# Nanobody design against a gammaproteobacterial histidine phosphatase family protein

An arginine on a loop is the lone positive charge in the site this nanobody (VHH) covers, a largely nonpolar stretch of helices and loops on a histidine phosphatase family protein from Gammaproteobacteria. All structures and outcomes here come from computational prediction, and no binding has been measured.

Target sequence: MRTLLLMRHAKSDWAQGGASDIERLLNERGKKAAVRMGQWLVQQQLYPAVVVCSIANRTRETLSGLRRHLNINAEQIHFEQRAYLADVQMLLQLIAEQSESSDQQHPVLLIAHNPGLEALLVYLCGTEIPLSASGKLVPSATIAQIQLPDSWYDLRRGCGSLQCIVRPGELDRD

Starting nanobody: QVQLQESGGGLVQAGGSLRLSCAASGSISDDDFAGWYRQAPGKQREFVAISIGESTLYAGSVKGRFTISRDNAKNTVYLQMNSLEPEDTAVYYCNVLKGVTEYWGQGTQVTVSA

Numbering is sequential along each chain. Each variant is built on the reference, the best design so far, and compared with it.

## S55L

S55L is a predicted regression from the reference. In the nanobody's CDR2, both serine and leucine rest against target Thr127. The larger side chain finds no new partner, so a small polar residue may suit this spot better.

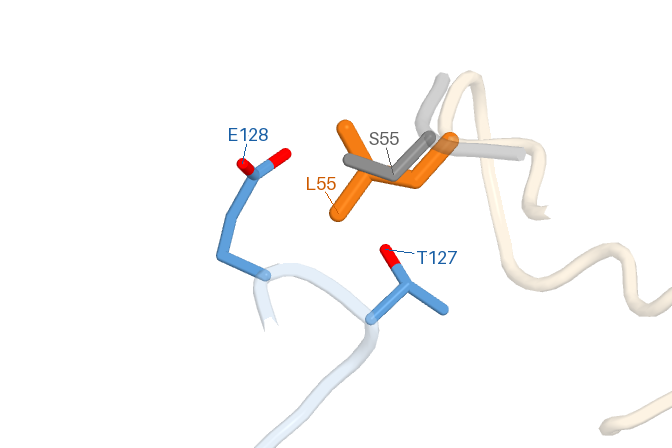
S55L beside target Thr127 and Glu128, with the old side chain gray, the new one orange and target residues blue. Dashes in these pictures mark polar contacts in a single prediction; a bond that most other predictions lack is treated as absent in the text.

## L57V

The L57V variant is predicted to bind less strongly than the reference. Leu57 of CDR2 lies against target Thr127, Leu131 and Leu137, while valine reaches only Thr127, probably leaving the nonpolar patch underfilled. Elsewhere, nanobody Glu102 trades its packing against target Val88 for a hydrogen bond to that residue's backbone.

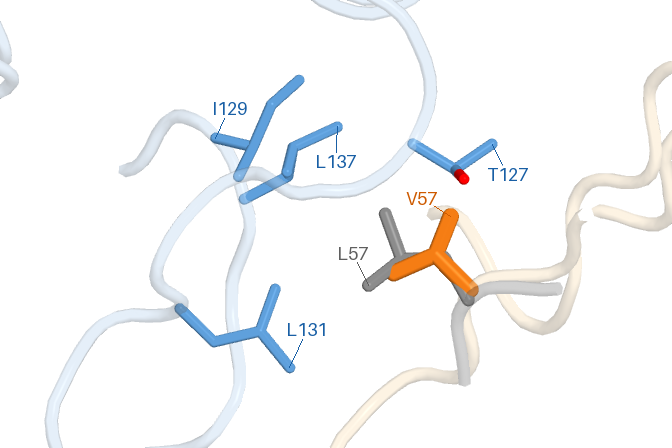
L57V with target Thr127, Ile129, Leu131 and Leu137.

## I52W

With I52W applied, predicted binding is reduced. Tryptophan keeps this CDR2 position's contact with target Arg157 and adds Gly126, while nanobody Asp32 gains a salt bridge to Arg157. These gains do not explain the loss, though the bulky ring may fit awkwardly.

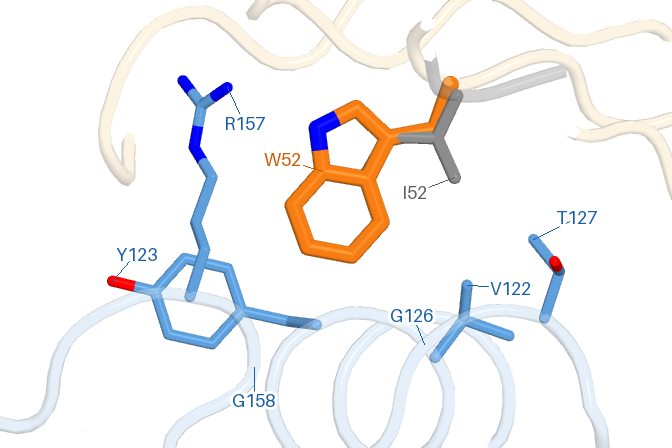
I52W among target Val122, Tyr123, Gly126, Thr127, Arg157 and Gly158.

## L57S

L57S greatly weakens predicted binding, and the model cannot place the nanobody reliably. Serine is short and polar, so it presumably cannot replace leucine's hydrophobic contact with target Leu131 and Leu137.

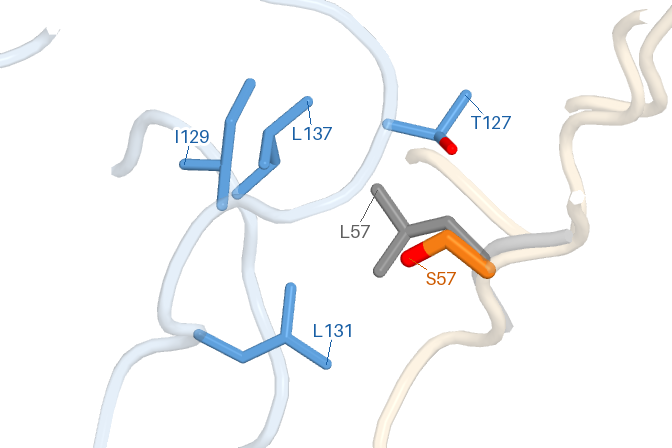
L57S with target Thr127, Ile129, Leu131 and Leu137.

## F33Y, L57E and V100I

Judged against the reference, F33Y, L57E and V100I together confer much poorer predicted binding, with no dependable pose. In the reference, Phe33 of CDR1 meets target Val122, and Val100 of CDR3 meets Gln89, Leu92 and Tyr123. A charge on the nonpolar patch under position 57 is a plausible cause, but the changes are not tested separately.

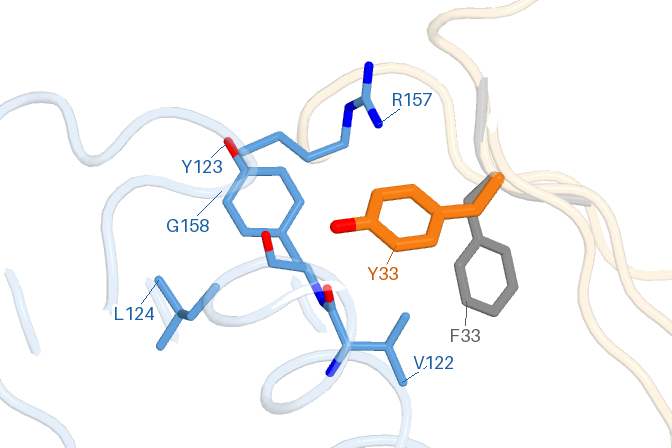
F33Y, with the variant overlaid on the earlier design's pose, near target Val122, Tyr123, Leu124, Arg157 and Gly158.

## L57I

L57I is a predicted improvement and becomes the reference. Isoleucine keeps target Thr127 and Leu131 but gives up Leu137. Nanobody Glu102 gains a hydrogen bond to the backbone of target Val88, as it also does with L57V, so that bond alone cannot explain the result. Isoleucine's shape may simply fit better while supplying the nonpolar bulk of leucine.

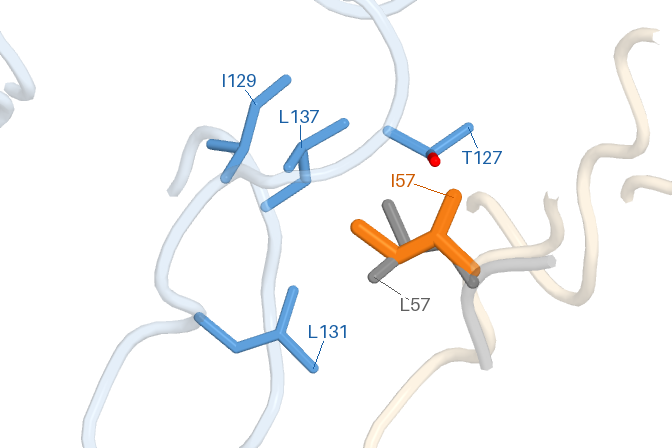
L57I with target Thr127, Ile129, Leu131 and Leu137.

## I57R

The I57R variant is expected to bind far less strongly than the reference, and its placement is uncertain. A long, charged side chain replaces the isoleucine against target Thr127 and Leu131, which supports the inference that this patch needs a hydrophobic partner.

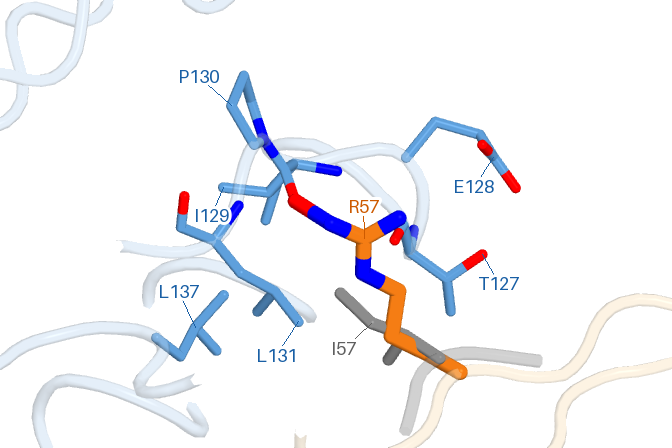
I57R with target Thr127, Glu128, Ile129, Pro130, Leu131 and Leu137.

## D32H

With D32H applied, modelled binding is reduced. Asp32 of CDR1 only grazes target Arg157, and histidine makes no consistent contact with the target. The negative charge may help by attracting the arginine even from a distance.

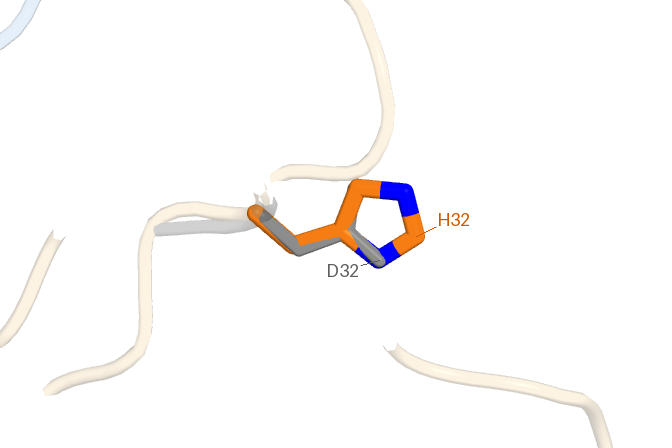
D32H, with no target residue near enough to be drawn.

## D31H

D31H sharply weakens predicted binding. Asp31 of CDR1 holds target Arg157 through both a backbone hydrogen bond and a salt bridge. Histidine keeps the hydrogen bond but loses the salt bridge, which suggests that the charge pairing matters.

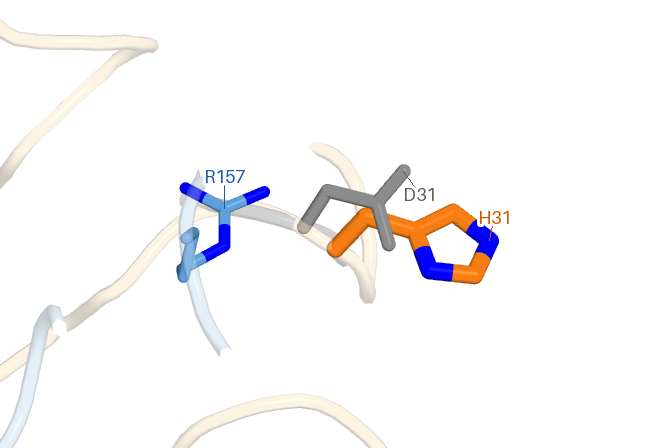
D31H beside target Arg157.

## F33Y, T56A and V100A

Compared with the reference, F33Y, T56A and V100A together confer improved predicted binding, and all are carried forward. Tyr33 lies against target Ala119 and Val122, as phenylalanine does in the reference, and CDR2 position 56 still only brushes Thr127. Ala100 keeps target Gln89 but loses Leu92. Nanobody Leu97 and Glu102 also lose their packing against target Tyr123 and Val88, respectively. The contacts do not account for the gain, and no single change can be credited.

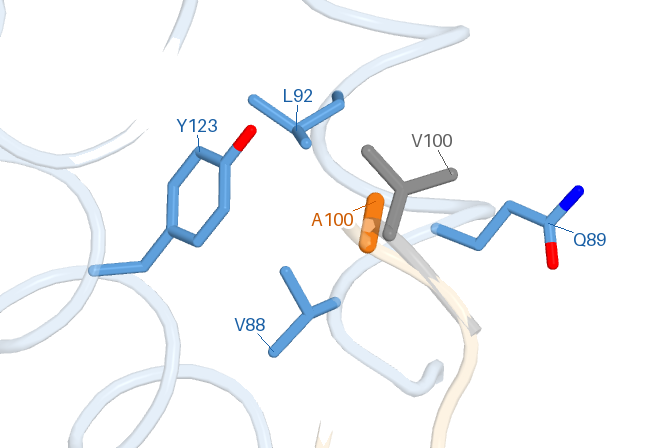
V100A with target Val88, Gln89, Leu92 and Tyr123.

## T101I

T101I is a step back in predicted binding. Either side chain at this CDR3 position makes only glancing contact with target Gln89. The cost may be indirect, since nanobody Ile52 loses contact with target Val122, and Glu102 loses its hydrogen bond to the Val88 backbone.

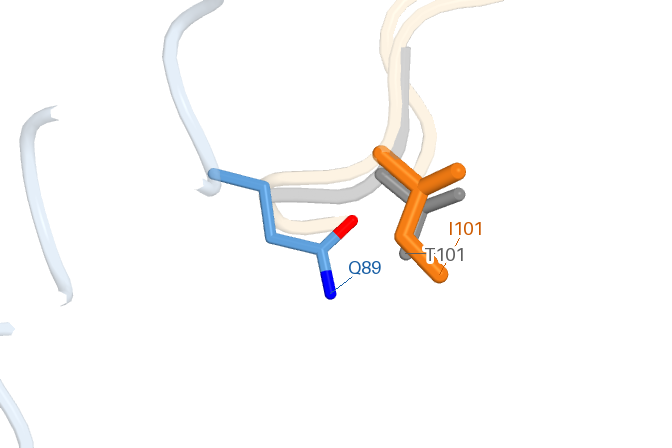
T101I beside target Gln89.

## I50F, L97F and G99S

The variant with I50F, L97F and G99S is predicted to bind far less strongly, and no trustworthy pose emerges. In the reference, Ile50 of CDR2 sits against target Val122, while in CDR3 Leu97 meets Val88 and Gly99 skims Tyr123. Each replacement is larger, so crowding is plausible, though it cannot be assigned to any one of them.

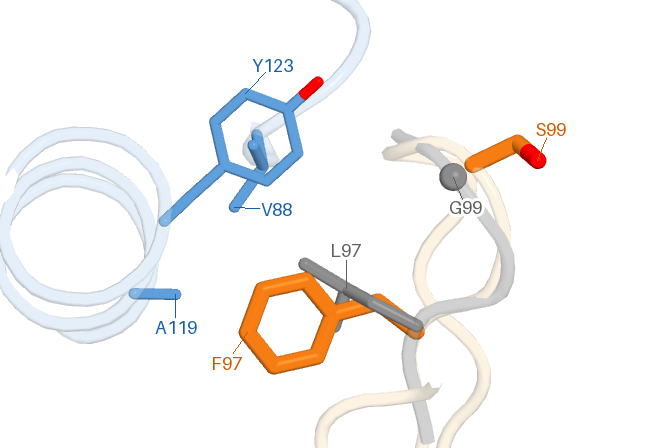
L97F and G99S near target Val88, Ala119 and Tyr123.

## Y33Q

With Y33Q applied, predicted binding is greatly enhanced, and this variant becomes the reference. Tyrosine simply leans on target Ala119 and Val122. Glutamine keeps Val122, hydrogen-bonds to the backbone of Ala119 and Tyr123, and both lies against and hydrogen-bonds to Arg157. Its flexible amide can donate and accept hydrogen bonds, and probably satisfies polar groups that the ring leaves unpaired. Nanobody Glu102 also regains its packing against target Val88.

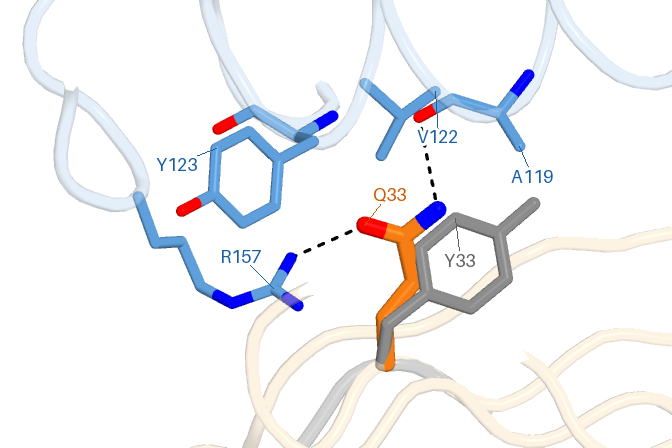
Y33Q among target Ala119, Val122, Tyr123 and Arg157.

## A59F

A59F weakens predicted binding. Ala59 of CDR2 lightly touches target Leu131 and Gly135, whereas phenylalanine presses against Gly135 and Lys136. The added contact does not explain the loss, although the ring might strain the neighboring backbone hydrogen bond between nanobody Gly60 and target Gly135.

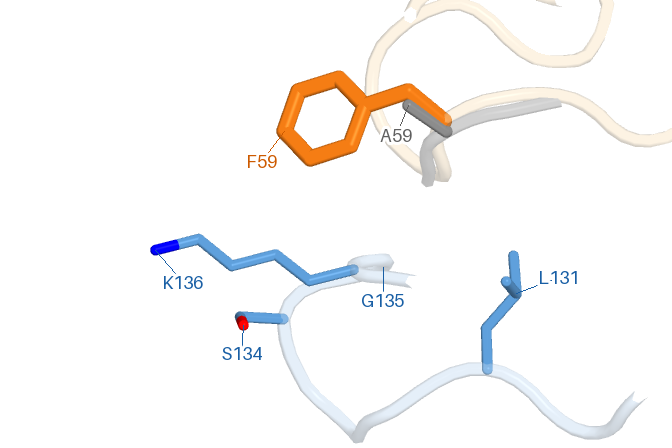
A59F with target Leu131, Ser134, Gly135 and Lys136.

## T101N

Judged against the reference, T101N makes little difference to predicted binding and is not kept. Asparagine, like threonine, only brushes target Gln89. Nanobody Ala100 loses its backbone hydrogen bond with Gln89, and Glu102 its packing against target Val88, at no evident cost. This position seems to tolerate a polar side chain better than isoleucine.

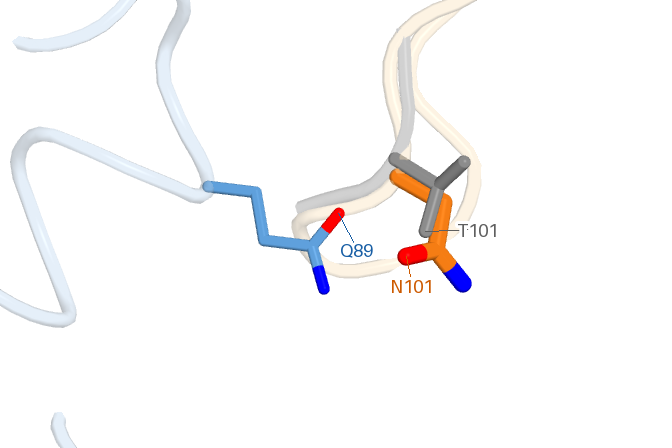
T101N beside target Gln89.

## S55T

S55T is roughly level with the reference in predicted binding and is not adopted. Threonine keeps the contact with target Thr127 and adds a hydrogen bond to it, which may be worth little if water can serve equally well. Together with S55L, this suggests a preference for a small hydroxyl side chain.

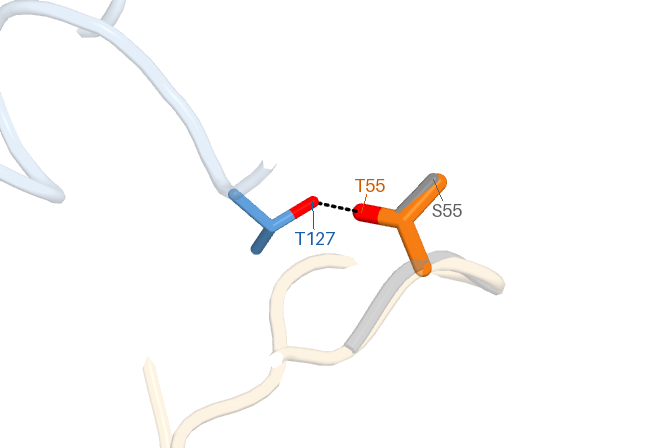
S55T beside target Thr127.

## The resulting design

The best design is the Y33Q variant, which differs from the start by F33Q, T56A, L57I and V100A. It is predicted to bind far better than the starting nanobody, and its interface is modelled with confidence.

Final nanobody: QVQLQESGGGLVQAGGSLRLSCAASGSISDDDQAGWYRQAPGKQREFVAISIGESAIYAGSVKGRFTISRDNAKNTVYLQMNSLEPEDTAVYYCNVLKGATEYWGQGTQVTVSA

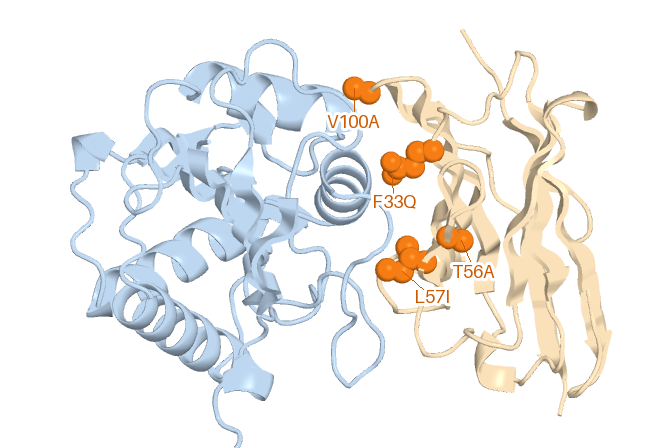
The final complex, with the target pale blue, the nanobody pale orange and side chains that differ from the start as orange spheres.

## What the target wants from a binder

The predictions favor polar partners around target Arg157. Glutamine at nanobody position 33 links the arginine to the helix bearing Ala119 and Tyr123, and gives the clearest gain from a single change. Aspartate is favored over histidine at 31 and 32, although the final model shows Asp31 holding Arg157 only through a backbone hydrogen bond.

The target patch of Thr127, Ile129 and Leu131 favors a medium-sized aliphatic side chain at nanobody position 57, with isoleucine ahead of leucine and valine. Small or polar residues suit positions 55, 59 and 101. Nanobody Ile50 and Ile52 cover target Val122, Leu97 and Glu102 meet Val88, and Ala100 meets Gln89. From the framework, Tyr37 and Trp104 rest on target Pro115 and Phe47 on Leu137, though none of these framework residues is varied.

The predictions argue against polar or charged residues at 57, removing the negative charges near target Arg157, large aromatics at 52 and 59, and bigger hydrophobic side chains at 55 and 101.